# Redesigning a two-helix minibinder for a Pelosinus helix-turn-helix protein

The target was a helix-turn-helix domain protein from Pelosinus, possibly one domain of a longer chain. The site lay mainly along its helices and their adjoining loops, where hydrophobic patches sat among polar and charged side chains.

Target sequence: MSSNKLGNYIKNIRGNMSLRDFAKLCGISHTHIDSIEKGVDPRTNKTVRPTVETLNKISLGAGISIKKLVDLSMDITSDEIPLIQSKEAKCKDLIEFLKQPEVLLDGKLLTEEDKAKIKASLKIIFHDVKQEKKREKS

Starting binder, 66 residues: SRRRIRRLVRELRGAIEYRVRHMPRVLRRMEREGASEAEIRRTAQWYLDNIAYLIQLRIRLLRELQ

This is the structural model for those sequences.
Amino acid sequence: MSSNKLGNYIKNIRGNMSLRDFAKLCGISHTHIDSIEKGVDPRTNKTVRPTVETLNKISLGAGISIKKLVDLSMDITSDEIPLIQSKEAKCKDLIEFLKQPEVLLDGKLLTEEDKAKIKASLKIIFHDVKQEKKREKS
Amino acid sequence: SRRRIRRLVRELRGAIEYRVRHMPRVLRRMEREGASEAEIRRTAQWYLDNIAYLIQLRIRLLRELQ
């Protein structure tokens, strides 16, 4: 029997938290969370297959890696997707990655505006690190 | 199927765009609320790792459609 690995994982992450509280944390209705955990919509008996948007919300709300949720959700698992970046990946390595033409494979993935927003976020972090090092030395 | 892959490619774009738009807001809020440099860096790295994963997955799926 094909198990509902995603639903079981989410139920384990939720633990003793109520469906209502967990749903509020993720910004998803509690009935939707319940359906995902069970693997079927109890009203229609149709298999629940969460969208990537739903998985993204659970990832952001519960602090879970999106890779983990996608791996559990998809039949063709992304377990074999190469780990391009470790947890220690450098921010400027990601900036250089975003400059590559293949990131704009069909011209629609990331705009220059989107890249600029990521760059701005990285500059905030680099600025703060620089200031903290000066204070520690003084 | 190709139909499923095309749907995933569209959904992945939306997830990437959402994270790109929200990352700077979260980091600025953390800074205003007095989060440590280490906390802000960990959060930024978490966002960047997740964005990179989504981009790479989308690229792989687009190659399957070729």

Residues below belong to the binder unless marked as the target's. Initially, the binder's first helix lay against target V52, N56, L60 and M74, while its second covered target S59 through V70 and reached target I81 and L122.

All structures and outcomes came from computer modelling, not from experiments. Each mutant was compared with the reference, the best design up to that point.

## Q45R

Q45R, in the second helix, was predicted to be tolerated. Glutamine had no steady partner, and arginine only grazed target I125. The binder shifted and R13 formed a salt bridge with target D106, to no net benefit, so the starting design remained the reference.

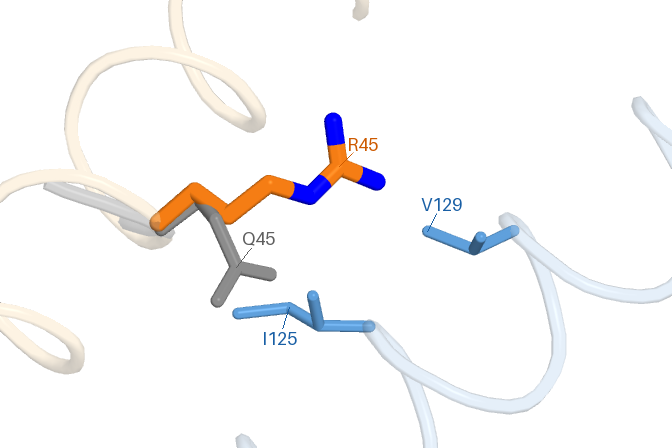
Q45R near target I125 and V129, with the old side chain gray, the new one orange and target residues blue. These views use one predicted model apiece and draw its polar contacts as dashes; the text counts only contacts that most of the models share.

## V20I

V20I, in the first helix, brought a predicted gain. Valine had made no lasting contact, whereas isoleucine packed against target D114, K117 and I118. Its extra carbon probably helped it reach that surface. As the binder shifted, R4 also moved away from the like-charged target R49, although R60 lost target I81. This mutant became the reference.

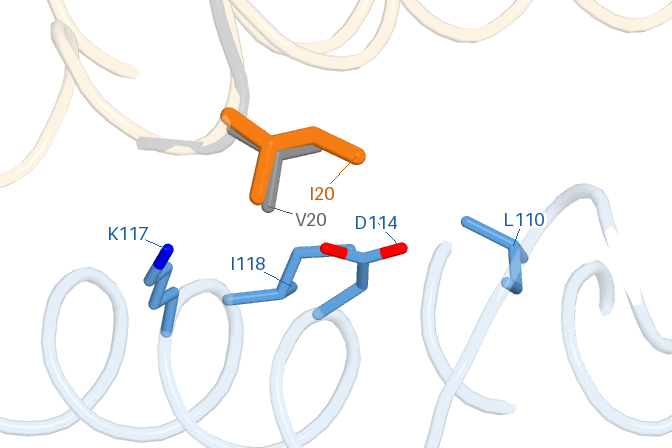
V20I with target L110, D114, K117 and I118.

## Q45R on the I20 background

This time Q45R was predicted to be damaging. In the new reference, Q45 packed against target K90. Arginine found no steady partner, and the binder shifted, returning R4 to the vicinity of target R49. The replacement's effect apparently depended on its surroundings.

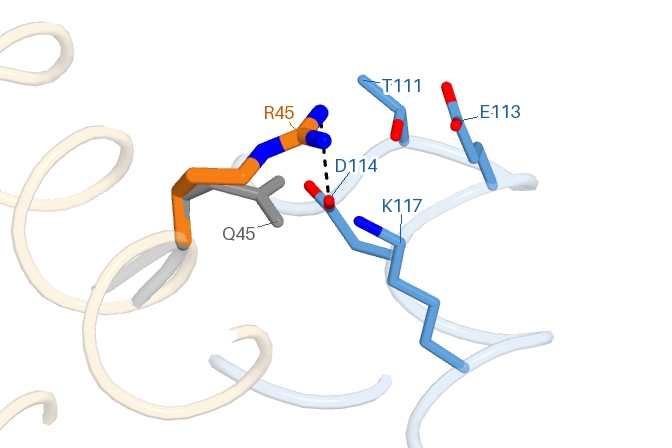
Q45R in superimposed binders, with target T111, E113, D114 and K117.

## L12M, L48R and I55T

Together, L12M, L48R and I55T produced a large predicted loss. L12 had packed on target V52, L48 on target L94, and I55 on target F97 and L110. The mutant could not be placed reliably. Bringing charged and polar groups to hydrophobic contacts was a plausible cause.

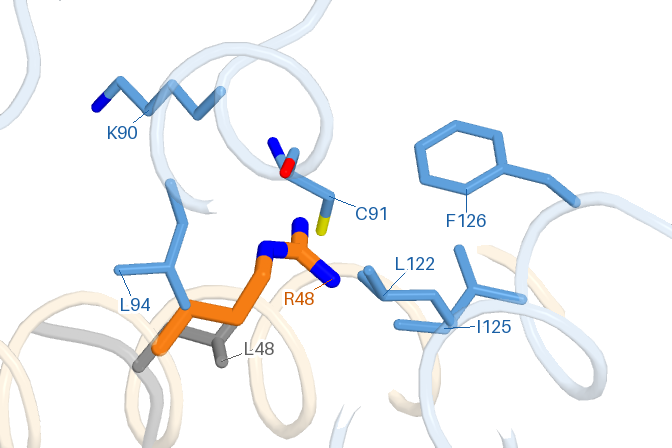
L48R in an overlay with target K90, L94, L122 and F126.

## H22F, E37D and Q45Y

The combination of H22F, E37D and Q45Y was predicted to be damaging. Light contacts from H22 to target L60 and from E37 to target I125 disappeared, while position 45 traded target K90 for target K87 and I125. D49 gained a salt bridge to target K90, but the shift again brought R4 near target R49.

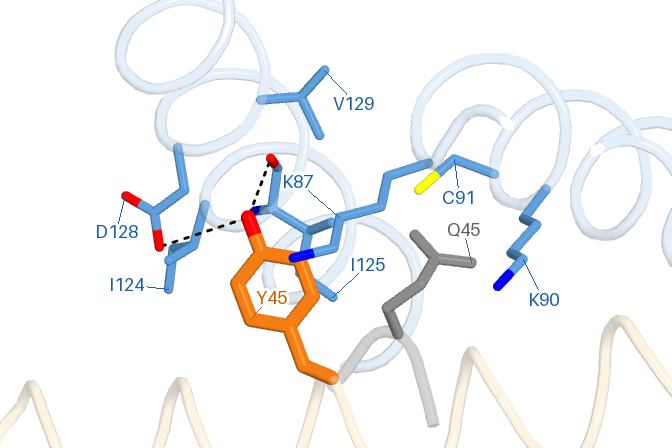
Q45Y with target K87, K90, I124 and I125.

## E11I, L54I and I55F

A large predicted loss followed E11I, L54I and I55F, and the mutant's placement was uncertain. E11 had made a salt bridge with target R49 and a hydrogen bond to the backbone of target V52, neither possible for an isoleucine side chain. The other replacements reshaped residues that had packed on target I66 (L54) and target F97 and L110 (I55).

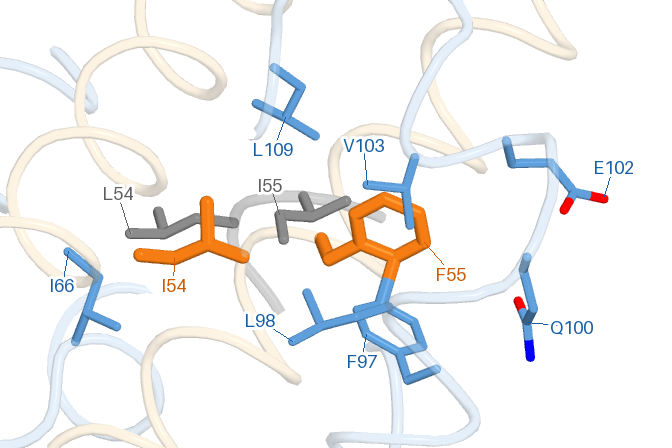
L54I and I55F with target I66, F97, L98 and L109.

## R7A, E11R and R21Y

R7A, E11R and R21Y were predicted to be severely damaging, leaving no dependable binding arrangement. Alanine removed a positive charge near target R49, but E11R put another where that residue's salt-bridge partner had been. R21 had only brushed target K117. The three effects could not be separated here.

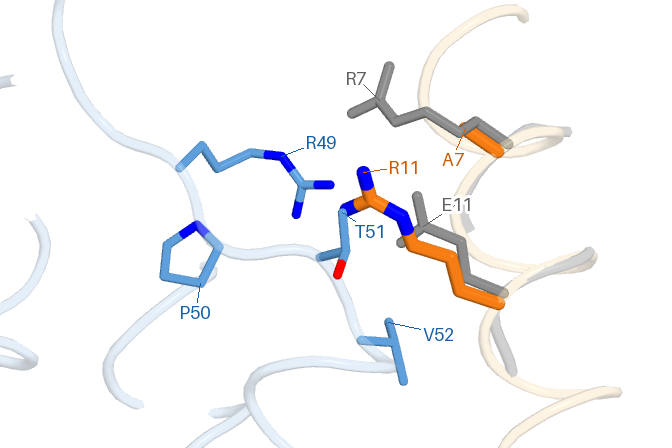
R7A and E11R in an overlay with target R49, P50, T51 and V52.

## R28E, D49L and L57I

With R28E, D49L and L57I, the result was a predicted loss. Position 28 gave up its packing on target I124, position 49 swapped a faint contact with target I84 for one with target L94, and position 57 still just reached target V70. The shifted binder also carried R4 toward target R49.

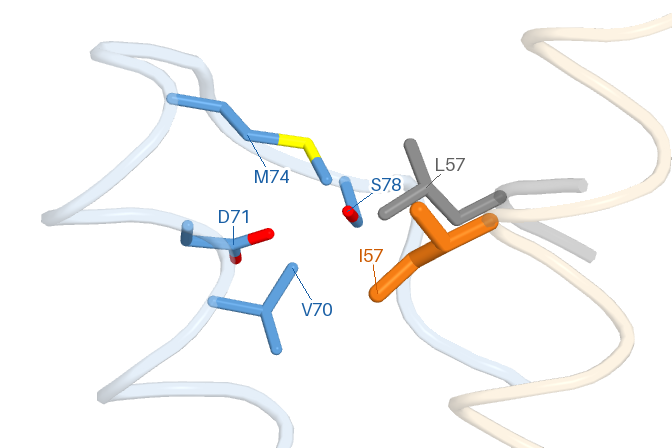
L57I with target V70, D71, M74 and S78.

## L8Q, L57M and R63H

The mutant carrying L8Q, L57M and R63H suffered a large predicted loss. The binder moved, and L8's packing on target M74 vanished, as did the light contacts of L57 with target V70 and R63 with target E102. Polar glutamine was probably a poor partner for methionine, though it was not tested alone.

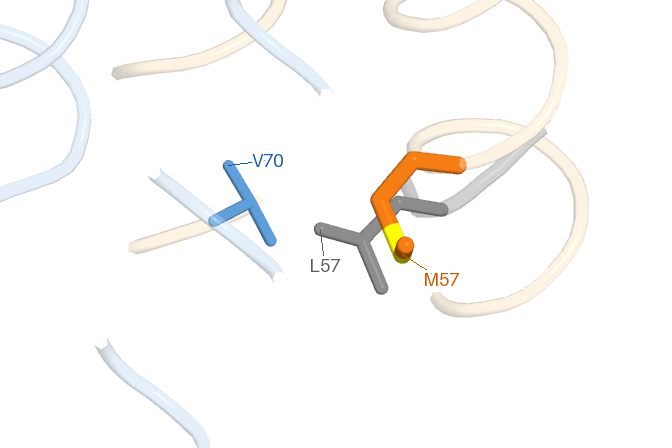
L57M beside target V70.

## R19Y

On its own, R19Y was predicted to be severely damaging. Arginine had hydrogen-bonded to target N56 and S59 while lying against target L60. With tyrosine, no trustworthy complex emerged, perhaps because a bulky, rigid ring could not fit this partly polar spot.

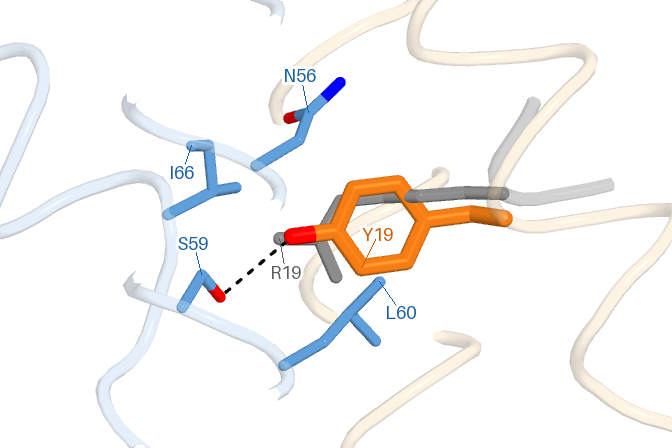
R19Y with target N56, S59, L60 and I66.

## R28Q, D49N and L57A

R28Q, D49N and L57A led to a large predicted loss, without a settled position for the binder. R28 had packed on target I124, while D49 and L57 had only skimmed target I84 and V70, respectively. These modest contacts did not explain so large an effect.

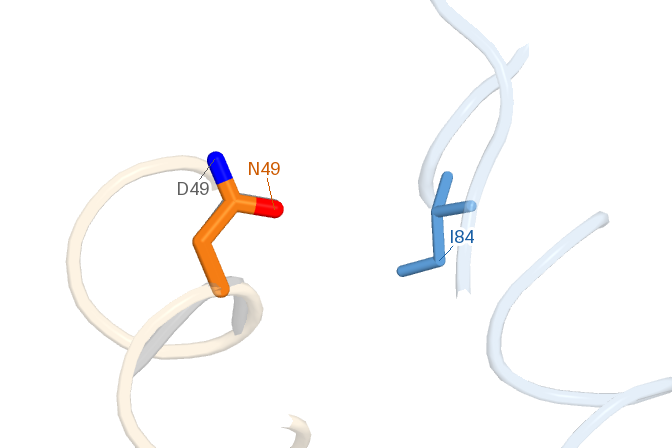
D49N in an overlay with target I84.

## L27H, L48F and Y53Q

Combining L27H, L48F and Y53Q was predicted to be highly damaging. L27 had packed on target S121 and I125, and L48 on target L94. Y53 had covered target I66, K67 and V70 and hydrogen-bonded to target D71. The mutant could not be positioned with confidence, possibly because histidine and glutamine offered less hydrophobic surface.

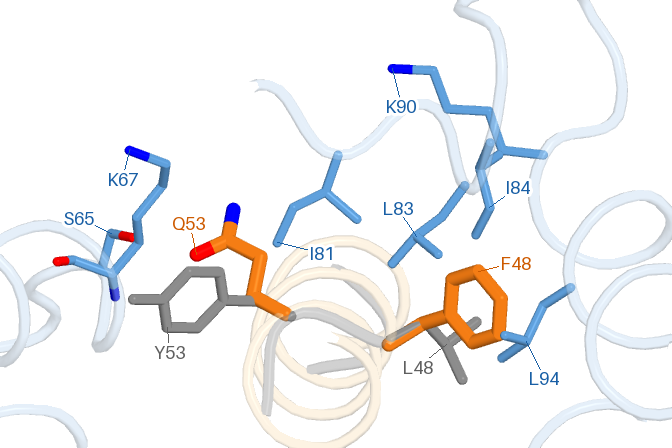
L48F and Y53Q in an overlay with target S65, K67, I84 and L94.

## R21Y

R21Y alone caused a large predicted loss. Only a glancing contact with target K117 disappeared, and Y53 gained packing on target L83, so the contacts offered little explanation. This replacement may also have contributed to the earlier result with R7A and E11R.

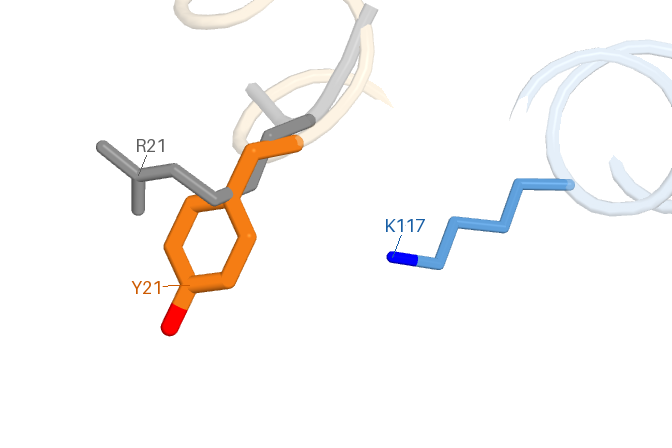
R21Y beside target K117.

## L8Y, I20L and R58W

L8Y, I20L and R58W amounted to a large predicted loss. In the shifted complex, position 8 moved from target M74 to target I81, and L20 retained only a light touch on target I118. Uncharged tryptophan could not preserve R58's salt bridge with target D106, and it lost the packing on target L109 too.

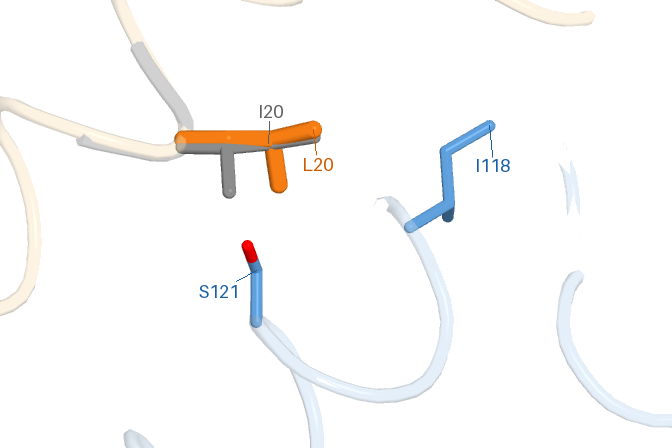
I20L in superimposed binders, with target I118 and S121.

## A15V, R19K and W46F

The set of A15V, R19K and W46F was predicted to be advantageous. Alanine had touched target N56, and the larger valine also reached target V52 and E53, plausibly filling spare room. K19 kept only the hydrogen bond to target N56, and F46 held target G63 and I64 but released target S59 and L60.

As the binder shifted, D49 formed a salt bridge with target K90 and N50 hydrogen-bonded to target S65. Meanwhile, Y18 left target L60, Y53 left target I66, and R4 approached target R49. No single replacement could take the credit, and all three entered the new reference.

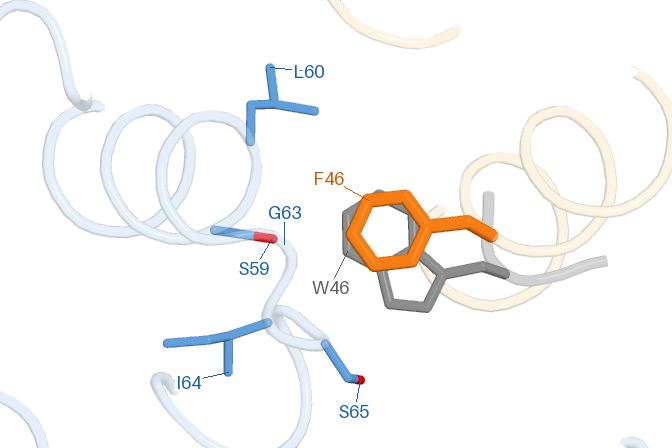
W46F with target S59, L60, G63 and I64.

## L12I, L54F and R60K

L12I, L54F and R60K were predicted to be very damaging, and the modelled complex was unreliable. L12 had packed on target V52 and L54 on target I66, where altered branching or a ring may have fitted poorly. R60 had packed on target I81 and formed a salt bridge with target E80.

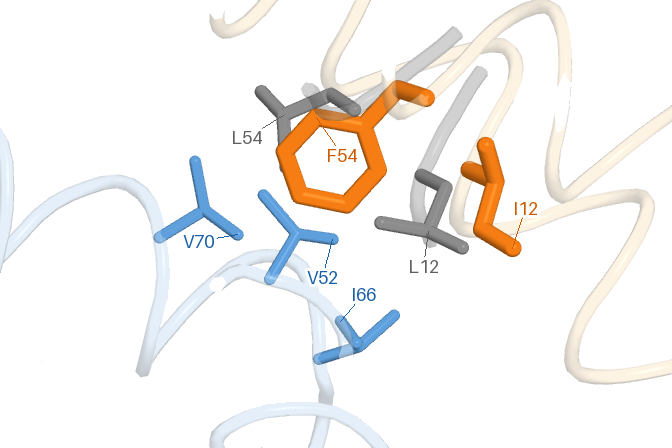
L12I and L54F with target V52, I66 and V70.

## K19N, Q45R and L62E

A predicted gain came from K19N, Q45R and L62E. The shorter asparagine kept the hydrogen bond to target N56. R45 lost glutamine's faint contact with target K90, and position 62 had no steady partner before or after.

The benefit may have come from the accompanying shift, in which F46 regained target S59 and L60, and N50 moved its hydrogen bond from target S65 to target S59. The salt bridges from D49 and R60 were lost. This mutant became the reference, with all three replacements.

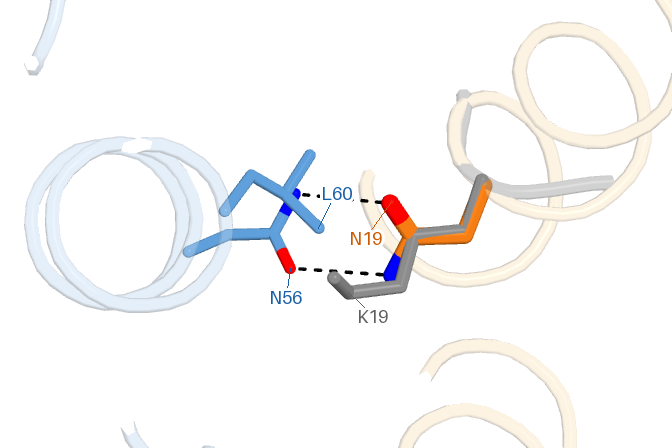
K19N in superimposed binders, with target N56 and L60.

## E11R, R21E and R45E

E11R, R21E and R45E were predicted to be tolerated. The binder shifted, and R11 gave up the hydrogen bond to the backbone of target V52 but formed a salt bridge with target E53. Positions 21 and 45 had lacked steady partners, whereas E21 now paired with target K117 and E45 packed on target C91. Gains and losses apparently balanced, and the reference was kept.

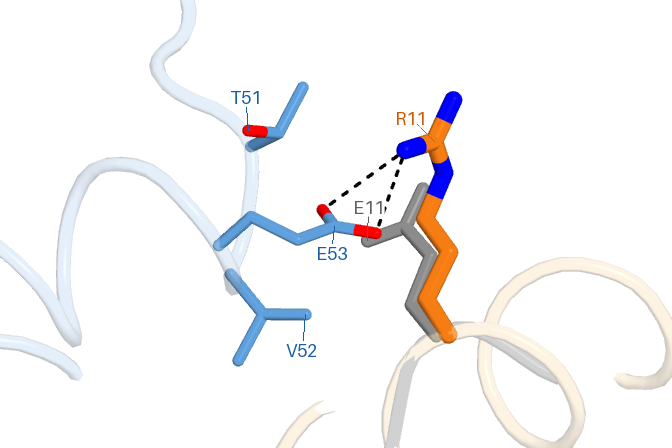
E11R in superimposed binders, with target T51, V52 and E53.

## I20F, M23Y and A44H

I20F, M23Y and A44H gave a large predicted loss. The binder docked differently, with position 20 leaving target I118 for a patch including target R49, V52 and V70. Position 23 moved from the edge of target S121 to target V70 and M74, and the previously unengaged position 44 hydrogen-bonded to target D71. The larger rings may not have fitted the earlier arrangement.

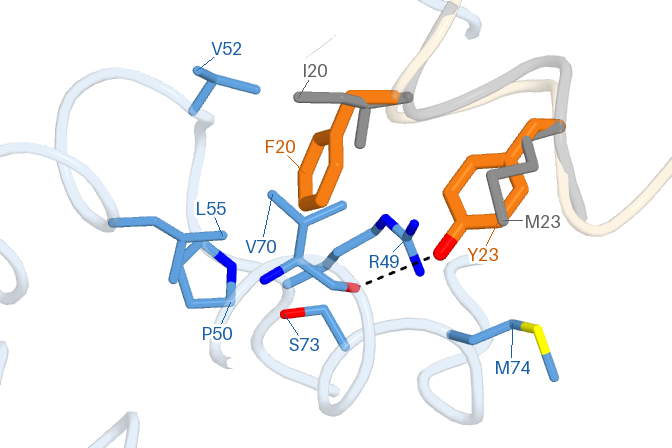
I20F and M23Y in superimposed binders, with target R49, V52, V70 and M74.

## What this target wants from a binder

The best design carried A15V, R19N, V20I, Q45R, W46F and L62E. It showed a large predicted gain over the start, with a confidently modelled interface.

Final sequence: SRRRIRRLVRELRGVIEYNIRHMPRVLRRMEREGASEAEIRRTARFYLDNIAYLIQLRIRLERELQ

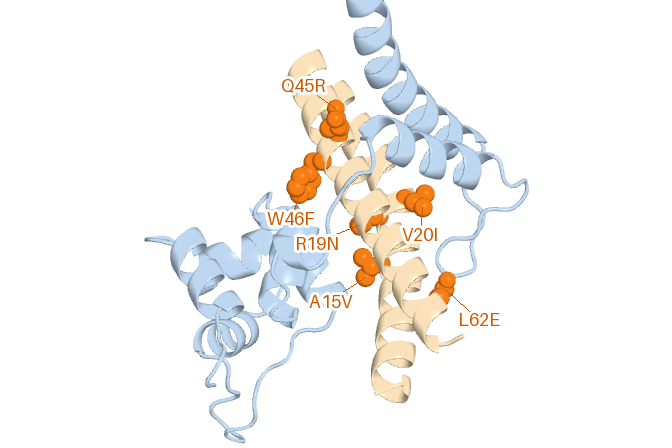
The final complex, with the target pale blue, the binder pale orange and side chains that differ from the start as orange spheres.

The predictions favored aliphatic side chains along the first helix: L8 on target M74, L12 and V15 around target V52, and I20 on target I118. Of these, only I20 was shown to help by itself. On the second helix, they favored aromatic F46, Y47 and Y53 across target S59 to V70, with L48 on target L94 and L122, and L54 on target I66.

Polar side chains suited the hydrogen-bonding spots, with N19 meeting target N56, and N50 meeting target S59 and the backbone of target I66. E11 bonded to the backbone of target V52, although arginine there was tolerated in one combination. The preference at position 45 depended on the rest of the design.

The clearest thing to avoid was tyrosine at position 19 or 21. The predictions also disfavored mutants that put polar residues at hydrophobic contacts or reshaped L12, I20 or L54, although that evidence came from grouped replacements.